# Side-chain swaps in a minibinder against a DUF3224 protein

The site on this DUF3224 domain-containing protein from an unclassified Streptomyces poses a mixed chemical problem. A binder must supply hydrogen bonds to an exposed strand backbone while accommodating aromatic rings, acidic side chains and glycine-rich loops. All structures and effects on binding described here are computed estimates, presumably reasonable but never measured.

Target sequence: MPTSSSAPATPATPAPASAPASAQTGGVFTFADWQEHPLGPQGTTPRLAQASVTNSFTGRIEAPATACAYTVAYTGDDTGTYTGMELVSGSVDGREGAFVLEERGTFGPTGTTCHFEVVPGSATGELTGLTGTGGFTSRHGEPSVTYTFTYDIA

Starting sequence of the 67-residue minibinder: MSLDITYENGYRIFTFYLPGVGDFRVSFRANDDDDDDDDDVDEQLRRAIRIADIFVPNFERFRRRRR

Structure prediction before any mutation:
């Protein structure tokens, strides 16, 4: 009788970066139709702007055209922070639905960073109960933005 | 890339047409009582270019190279 002679050993050495795990842990997005206008005084720093943008996600998230809005705070000529909300309609690992991301980020001379999380209760369809977090870093010279997204669906 | 400057509701709108990306628009109020419109336009254009450089990945590929 073959009984399992392999111990359930878990060597704790995780593999380095998971490719195709970028599709399993994230993906890329591009954007279109950025529109930005000032809020309040525009001639000095600090200043505010409001922006809207349409993003196209591929990878773990598939969404051809999101609706995204940011409030941008400039603390220098090319530095500052931004926050916003993004309505995503599409799929996550093949499950269809819509959800909202709350986003917070910084930008500076070398690029931008962002952290985002699913707004609790915003997910619909096959994504009902979705929670998750993610982020991206956009660096100068790259044609698209790589993002990560870790999620759970109850 | 191409650039268009248009005016609407007191705003000056800089529209960058970026192949493969789409439109990137930055607007500012056009004038707050300054008679020197050329300086305001040039300053606002430089700000618009800086904003595009921040948020458009690889914006340099759309501009003339400098050495």
């Amino acid at each position: 009788m073959p009984t399992s002679s392999s111990a359930p050993a878990t060597p704790a050495t995780p593999a380095p970066a998971s490719a195709p795990a970028s599709a399993q842990t994230g993906g890329v997005f591009t954007f279109a139709d950025w529109q930005e206008h000032p809020l309040g005084p525009q001639g000095t720093t600090p200043r505010l702007a409001q922006a809207s943008v349409t993003n196209s996600f591929t990878g773990r998230i598939e969404a051809p055209a999101t609706a995204c809005a940011y409030t941008v705070a400039y603390t220098g000529d090319d530095t500052g922070t931004y926050t916003g909300m993004e309505l995503v309609s599409g799929s996550v690992d093949g499950r269809e639905g819509a959800f909202v991301l709350e986003e917070r980020g910084t930008f500076g001379p070398t690029g931008t960073t962002c952290h985002f999380e699913v707004v609790p209760g915003s997910a619909t369809g096959e994504l009902t109960g979705l929670t998750g977090t993610g982020g991206f870093t956009s660096r100068h010279g790259e044609p698209s933005v790589t993002y990560t997204f870790t999620y759970d669906i109850a | 890339m191409s650039l268009d400057i248009t005016y609407e509701n007191g705003y000056r709108i800089f529209t960058f047409y970026l192949p493969g990306v789409g439109d990137f628009r930055v607007s500012f109020r056009a004038n707050d009582d300054d008679d020197d419109d050329d300086d305001d336009v040039d300053e606002q254009l430089r700000r618009a270019i800086r904003i595009a450089d921040i948020f458009v990945p690889n914006f340099e590929r759309f501009r003339r190279r400098r050495r």

Initially, the binder's third strand pairs with target residues 33 to 36, and its helix lies against target Tyr74, Asp78 and Phe107. Each round compares a variant with the parent sequence, the best design so far. Residues belong to the binder unless identified as the target's.

## Round 1

The swaps are Arg29Pro and Val56Gln. Arg29, on the third strand, hydrogen-bonds to target Gly40 and Gln42, while loop residue Val56 rests against target Phe31.

Basically, the pair pushes predicted binding downward, and the parent sequence stays. Pro29 touches target Pro38 and Gln42 without hydrogen bonding, and Gln56 only grazes target Phe31, which also loses contact with Val21 and Phe24. Proline's lack of hydrogen-bond donors and poorer cover for the ring may both contribute.

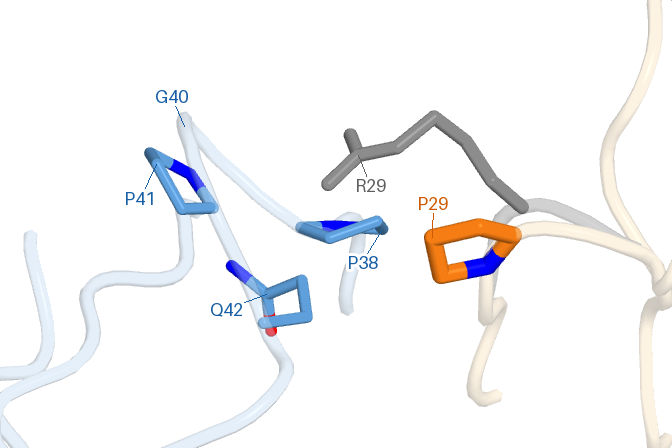
Arg29Pro near target Pro38, Gly40 and Gln42, with the old side chain gray, the new one orange and target residues blue. Each close-up shows one of several predicted models, with close polar atoms joined by dashes; a bond that most other predictions lack is treated as absent in the text.

## Round 2

Phe24Tyr and Phe28Asp alter the third strand, where Phe24 contacts target Phe31 and Trp34, and Phe28 meets target Gln42.

The variant shows a large loss of predicted affinity and is dropped. No reliable bound arrangement emerges, so new contacts cannot be assigned. Burying a hydroxyl or a carboxylate may be costly here.

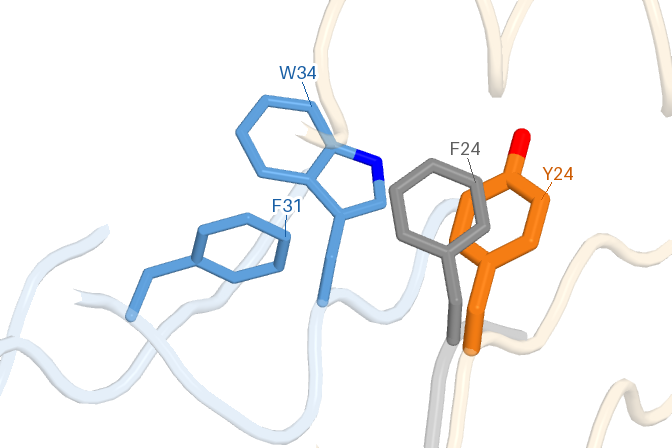
Phe24Tyr beside target Phe31 and Trp34.

## Round 3

The helix receives Arg47Gln, Ile54Lys and Phe55Val. Arg47 hydrogen-bonds to the backbone of target Gln42, Ile54 lies against target Asp78 and Phe107, and Phe55 against target Trp34 and Phe107.

Upon these swaps, the complex is predicted to form far less readily, and none is kept. The binder's placement becomes uncertain. A diminished nonpolar helix face is a plausible cause, although the Arg47 swap may also matter.

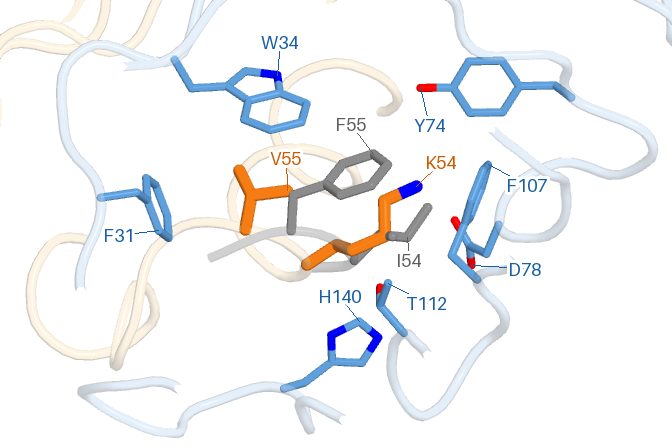
Ile54Lys and Phe55Val near target Trp34, Asp78 and Phe107.

## Round 4

Ser27Asp accompanies Arg29Pro on the third strand. Ser27 bonds to the backbone of target Glu36 through its own backbone and side chain, and Arg29 engages target Gly40 and Gln42.

Predicted affinity after these swaps is reduced, so the parent sequence stands. Asp27 retains the strand pairing and, along with Tyr11, gains a hydrogen bond to target His37. Pro29 again gives up the bonds to the target loop, making it the likelier liability.

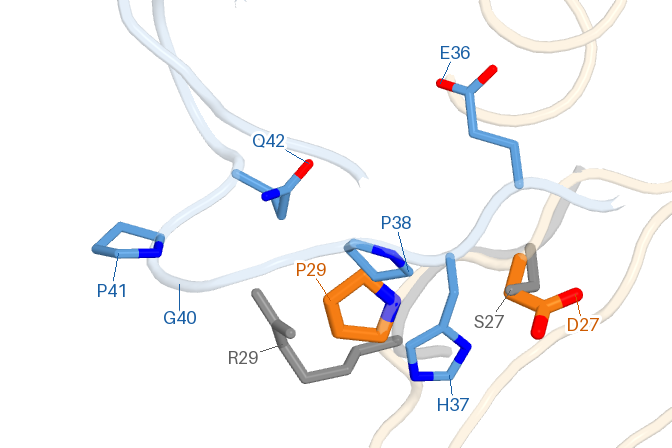
Ser27Asp and Arg29Pro along target Glu36, His37, Pro38 and Gln42.

## Round 5

Ser27Asp now comes with Val21His. On the third strand, Val21 touches target Phe31, and Ser27 pairs with target Glu36.

These swaps make modelled binding stronger, and the variant becomes the parent sequence. His21 lies against target Phe31, hydrogen-bonds to its backbone, and takes over from Asp23 in backbone pairing with target Asp33. Asp27 and Tyr11 again bond to target His37. The added polar contacts may explain the gain, though neither swap is tested alone.

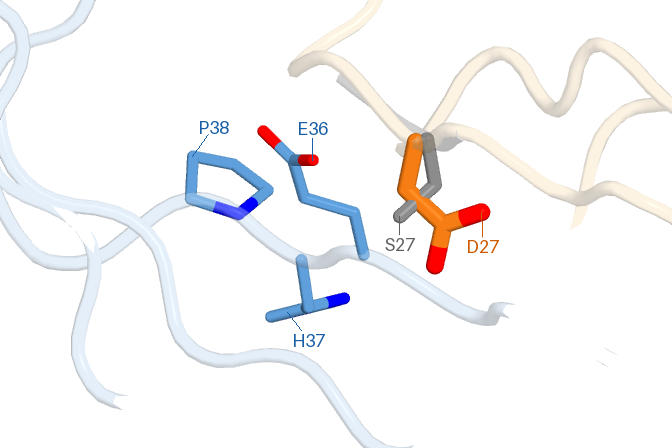
Ser27Asp beside target Glu36, His37 and Pro38.

## Round 6

The swaps are His21Tyr, Arg25Asn and Ile54Glu. His21 engages target Phe31 and Asp33, Arg25 pairs with target Trp34 and Glu36, and Ile54 contacts target Asp78 and Phe107.

Basically, predicted binding moves neither way, and the parent sequence is retained. Tyr21 loses the bond to target Phe31, while Asn25 preserves the backbone pairing. Glu54 bonds to target Gly108 and His140 but sits near the like charge of target Asp78, so gains and costs may cancel.

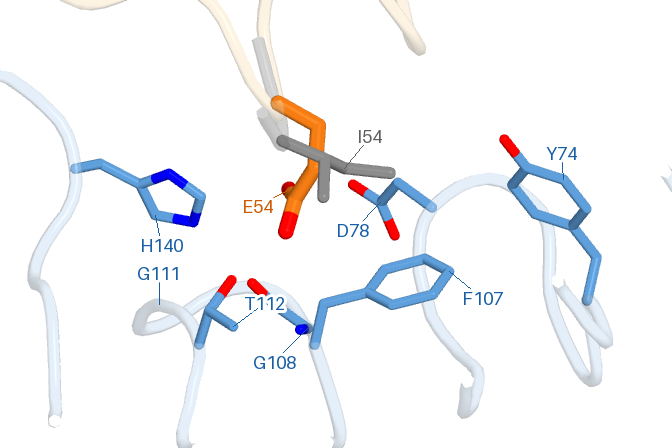
Ile54Glu among target Asp78, Phe107, Gly108 and His140.

## Round 7

Asp23Asn is combined with Asp53Leu. The backbone of strand residue Asp23 hydrogen-bonds to target Asp33, and helix residue Asp53 brushes target His140.

The variant gains predicted affinity and is carried forward. Its contacts are essentially unchanged and do not explain the result. Removing negative charge near an acidic target surface is one possible benefit.

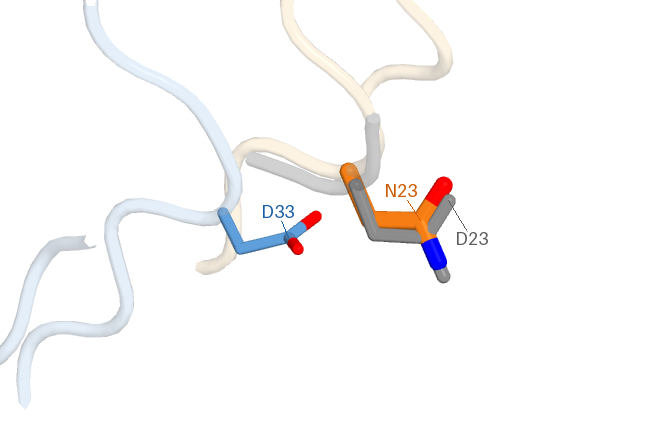
Asp23Asn beside target Asp33.

## Round 8

Phe24Asp and Val56Ile change residues that both contact target Phe31, with Phe24 also reaching target Trp34.

With these swaps, the complex is expected to form far less readily, and both are discarded. The binder cannot be placed with confidence. Val56Ile is conservative, so suspicion falls on replacing a ring with a charge beside the target's aromatics.

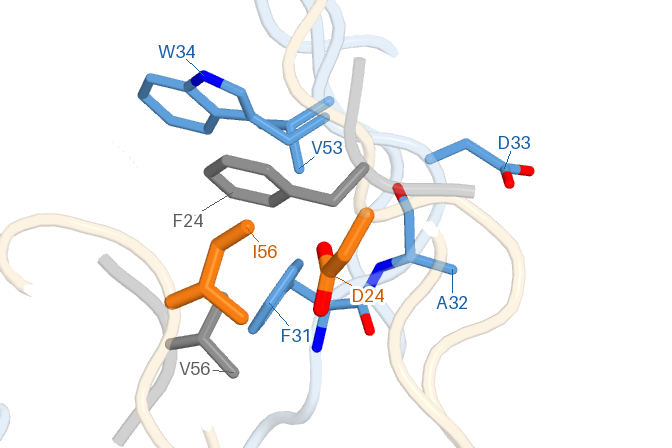
Phe24Asp and Val56Ile, laid onto the parent's pose, near target Phe31 and Trp34.

## Round 9

This round introduces His21Asn, Asn23Val and Ile54Val. His21 bonds to target Phe31 and Asp33, Asn23 to target Asp33, and Ile54 sits against target Asp78 and Phe107.

Computed affinity afterward is lower, leaving the parent sequence in place. The replacements preserve these contacts, Val23 adds strand pairing, and Arg50 gains a salt bridge to target Asp78, while Ile51 leaves target Glu36. The contacts offer no clear explanation.

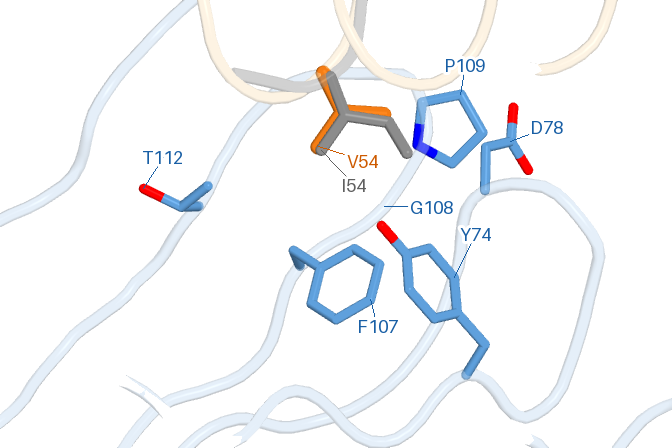
Ile54Val near target Tyr74, Asp78 and Phe107.

## Round 10

The swaps are Phe28Leu and Asn58Phe. Phe28 rests on target Gln42, and loop residue Asn58 skims target Gly141, Glu142 and Pro143.

Together they make predicted binding weaker and are not kept. Phe58 settles against target Phe31, Glu142 and Pro143, but Leu28 has no lasting contact, and the hydrogen bonds from Arg29 and Arg47 to the target's Gln42 loop disappear. Loosening that loop may outweigh the added packing.

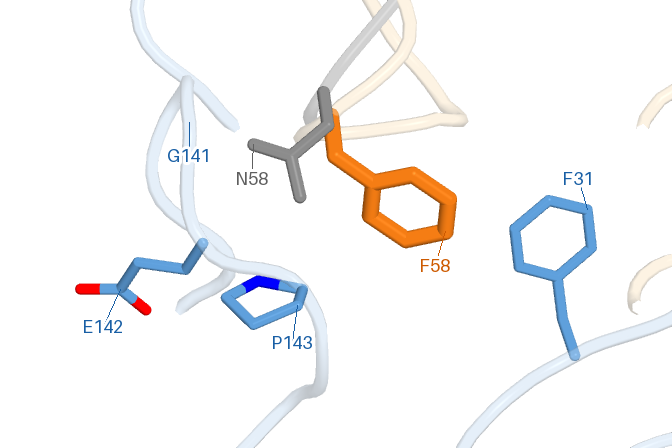
Asn58Phe near target Phe31, Glu142 and Pro143.

## Round 11

Asn23Trp is paired with Arg50Lys. Asn23 bonds through its backbone to target Asp33, and helix residue Arg50 lies against target Asp77 and Asp78.

In essence, the pair pushes modelled binding down, and the parent sequence remains. Trp23 adds backbone pairing with target Trp34, but Lys50 scarcely reaches the aspartates, and Phe55 parts from target Phe107 and Thr112. A less well seated helix is a possible cause.

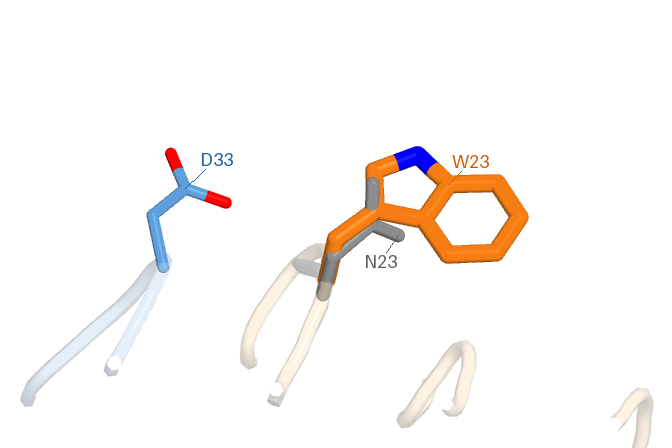
Asn23Trp beside target Asp33.

## Round 12

The swaps are Asp27Ser and Ile51Thr. Asp27 bonds to target Glu36 and His37, while helix residue Ile51 touches target Glu36 and Tyr74.

The variant is roughly at parity in predicted affinity and is not adopted. Ser27 trades the bond to target His37 for one to the backbone of target Glu36, and Thr51 hydrogen-bonds to target Tyr74. Both positions appear to accept alternative interactions, unless the swaps offset each other.

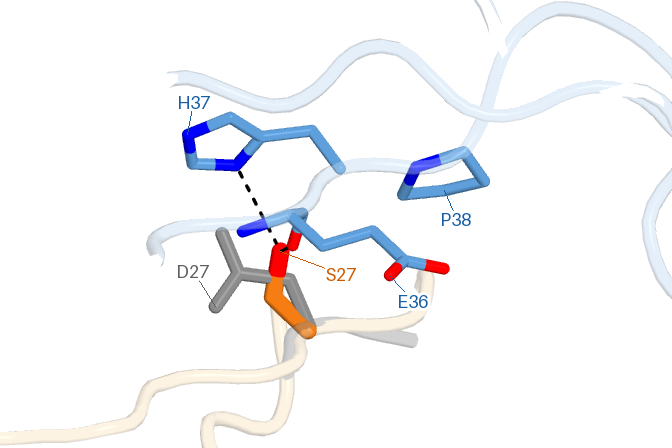
Asp27Ser beside target Glu36, His37 and Pro38.

## Round 13

Tyr17Lys on the second strand joins Asp32Ser and Asp35Pro in a loop. Asp32 grazes target Gln42, and the others have no persistent target contact.

Upon these swaps, the complex is predicted to form more readily, giving a new parent sequence. None of the new residues steadily touches the target, so contacts do not account for this. Reduced negative charge or a stiffer loop might help indirectly.

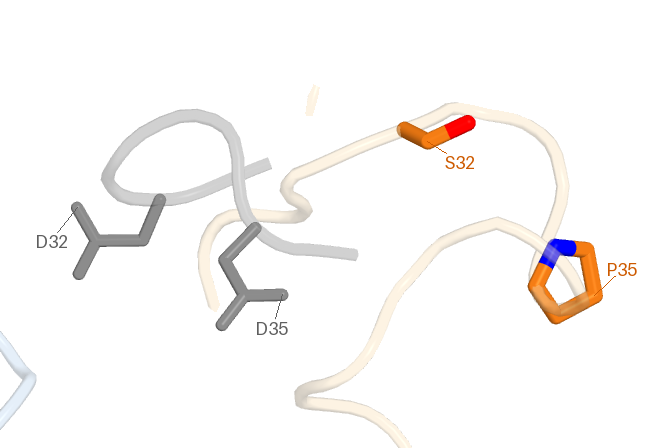
Asp32Ser and Asp35Pro, with the old binder laid onto the new pose and no target residue close enough to draw.

## Round 14

Glu43Arg and Gln44Asp in the helix accompany Asn58Leu. Glu43 has no regular target partner, Gln44 brushes target Gln42, and Asn58 skims target residues 141 to 143.

Predicted affinity after these swaps is sharply reduced, and they are dropped. Arg43 just reaches target Gly43, while Asp44 and Leu58 make no lasting contact. Such marginal differences leave the large loss unexplained.

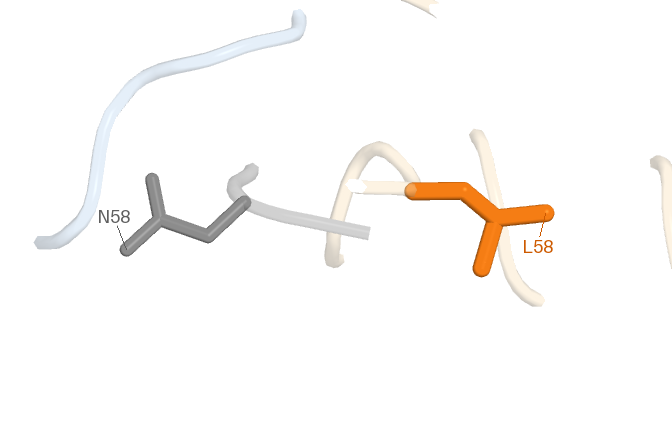
Asn58Leu, with the old binder laid onto the new pose and no target residue within drawing range.

## Round 15

The swaps are Phe24Trp, Phe28Met and Asn58Tyr. Phe24 contacts target Phe31 and Trp34, Phe28 meets target Gln42, and Asn58 lightly touches target residues 141 to 143.

They make computed binding much weaker, so the parent sequence holds. Trp24 keeps its aromatic partners, Met28 only brushes the target, and Tyr58 finds no stable contact. Arg47 releases target Gln42, and Phe55 leaves target Phe107 and Thr112. The altered strand side chains may shift the helix.

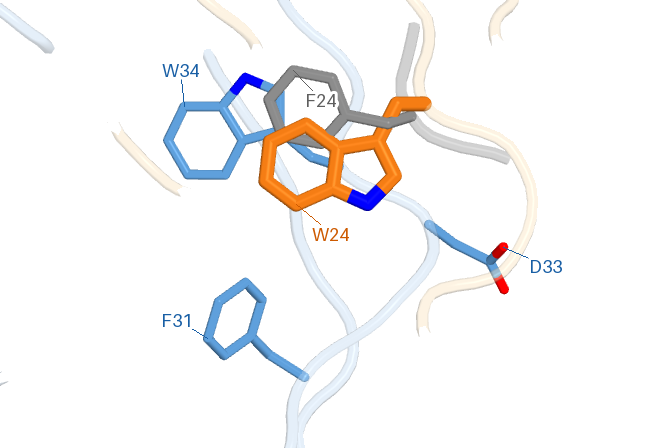
Phe24Trp near target Phe31, Asp33 and Trp34.

## Round 16

His21Val is combined with Asn58Leu. His21 both touches and hydrogen-bonds to target Phe31, while Asn58 borders target residues 141 to 143.

Basically, these swaps push predicted binding downward, and neither is retained. Leu58 rests against that target loop, and Val21 keeps its packing and strand pairing but loses the bond to target Phe31. Bonds from Tyr11 to target His37 and from Arg29 to target Gly40 also vanish, suggesting that extra packing does not repay the polar losses.

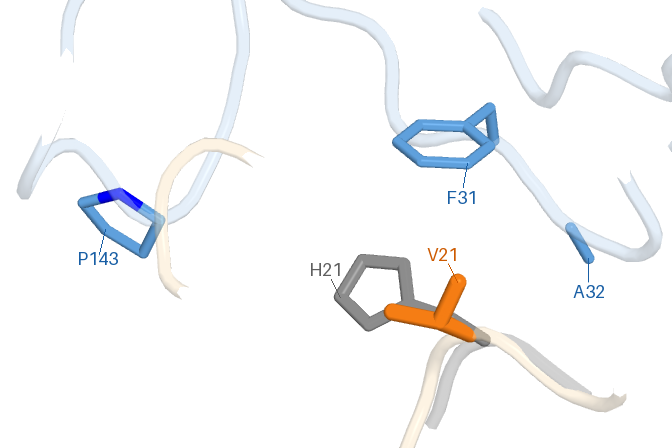
His21Val near target Phe31, Ala32 and Pro143.

## Round 17

Gly22Arg and Arg29Gln lie toward opposite ends of the third strand. Gly22 grazes target Asp33, and Arg29 bonds to target Gly40 and Gln42.

The variant shows a large predicted affinity loss and is set aside. Arg22 meets target Ala32, His21 detaches from target Phe31 and Asp33, and Gln29 keeps only its backbone bond to target Gln42. The pairing probably frays at both ends.

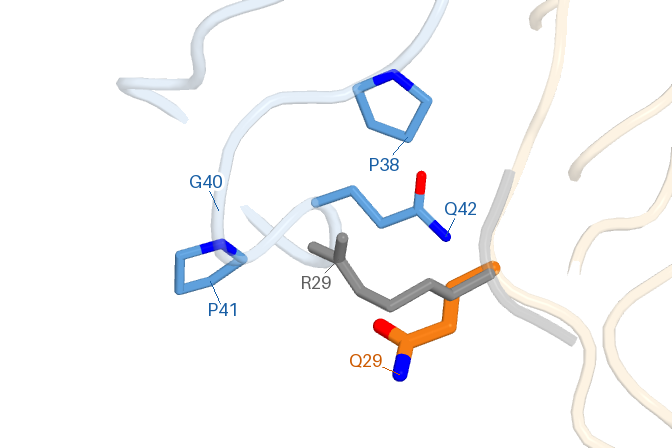
Arg29Gln near target Pro38, Gly40 and Gln42.

## The resulting design

The best design carries Val21His, Ser27Asp, Asp23Asn, Asp53Leu, Tyr17Lys, Asp32Ser and Asp35Pro. It is predicted to bind far better than the start, with a confidently modelled interface.

Final sequence: MSLDITYENGYRIFTFKLPGHGNFRVDFRANSDDPDDDDDVDEQLRRAIRIALIFVPNFERFRRRRR

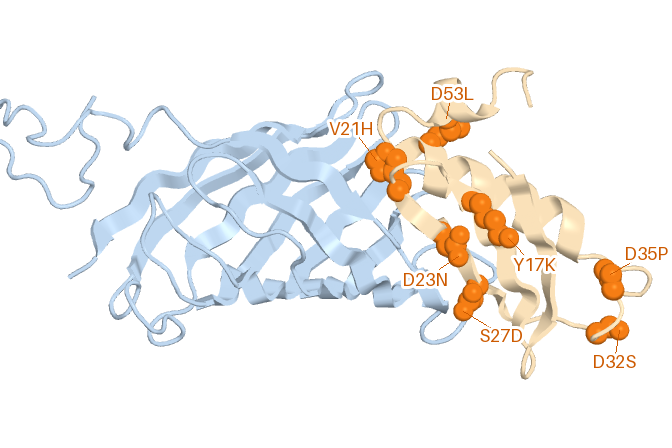
The final complex, with the target pale blue, the binder pale orange and side chains that differ from the start as orange spheres.

## What the target wants

The predictions favor a binder strand paired with target Asp33, Trp34 and Glu36 and secured at both ends. Because every round combines swaps, individual preferences remain inferences. At one end, His21 offers packing and a hydrogen bond to target Phe31, with a small Gly22 beside it. At the other, aromatic Phe28 and the donors Arg29 and Arg47 hold the target's Gln42 loop. Between them, position 25 appears to accept Arg or Asn, and position 27 Asp or Ser.

The predictions also favor Phe24, Phe55 and Val56 as nonpolar cover for the patch formed by target Phe31, Trp34 and Phe107, with Arg50 near target Asp77. Ile51 and Ile54 add packing, although polar replacements that find hydrogen bonds seem tolerable. Removing acidic residues at positions 23, 32, 35 and 53 accompanies predicted gains.

The swaps to avoid, on this evidence, are proline at position 29, bulk at 22, a small side chain at 55, and replacement of Phe24 even by another aromatic. Every variant that replaces Phe28 or puts a large nonpolar or aromatic residue at position 58 is likewise predicted to bind more weakly.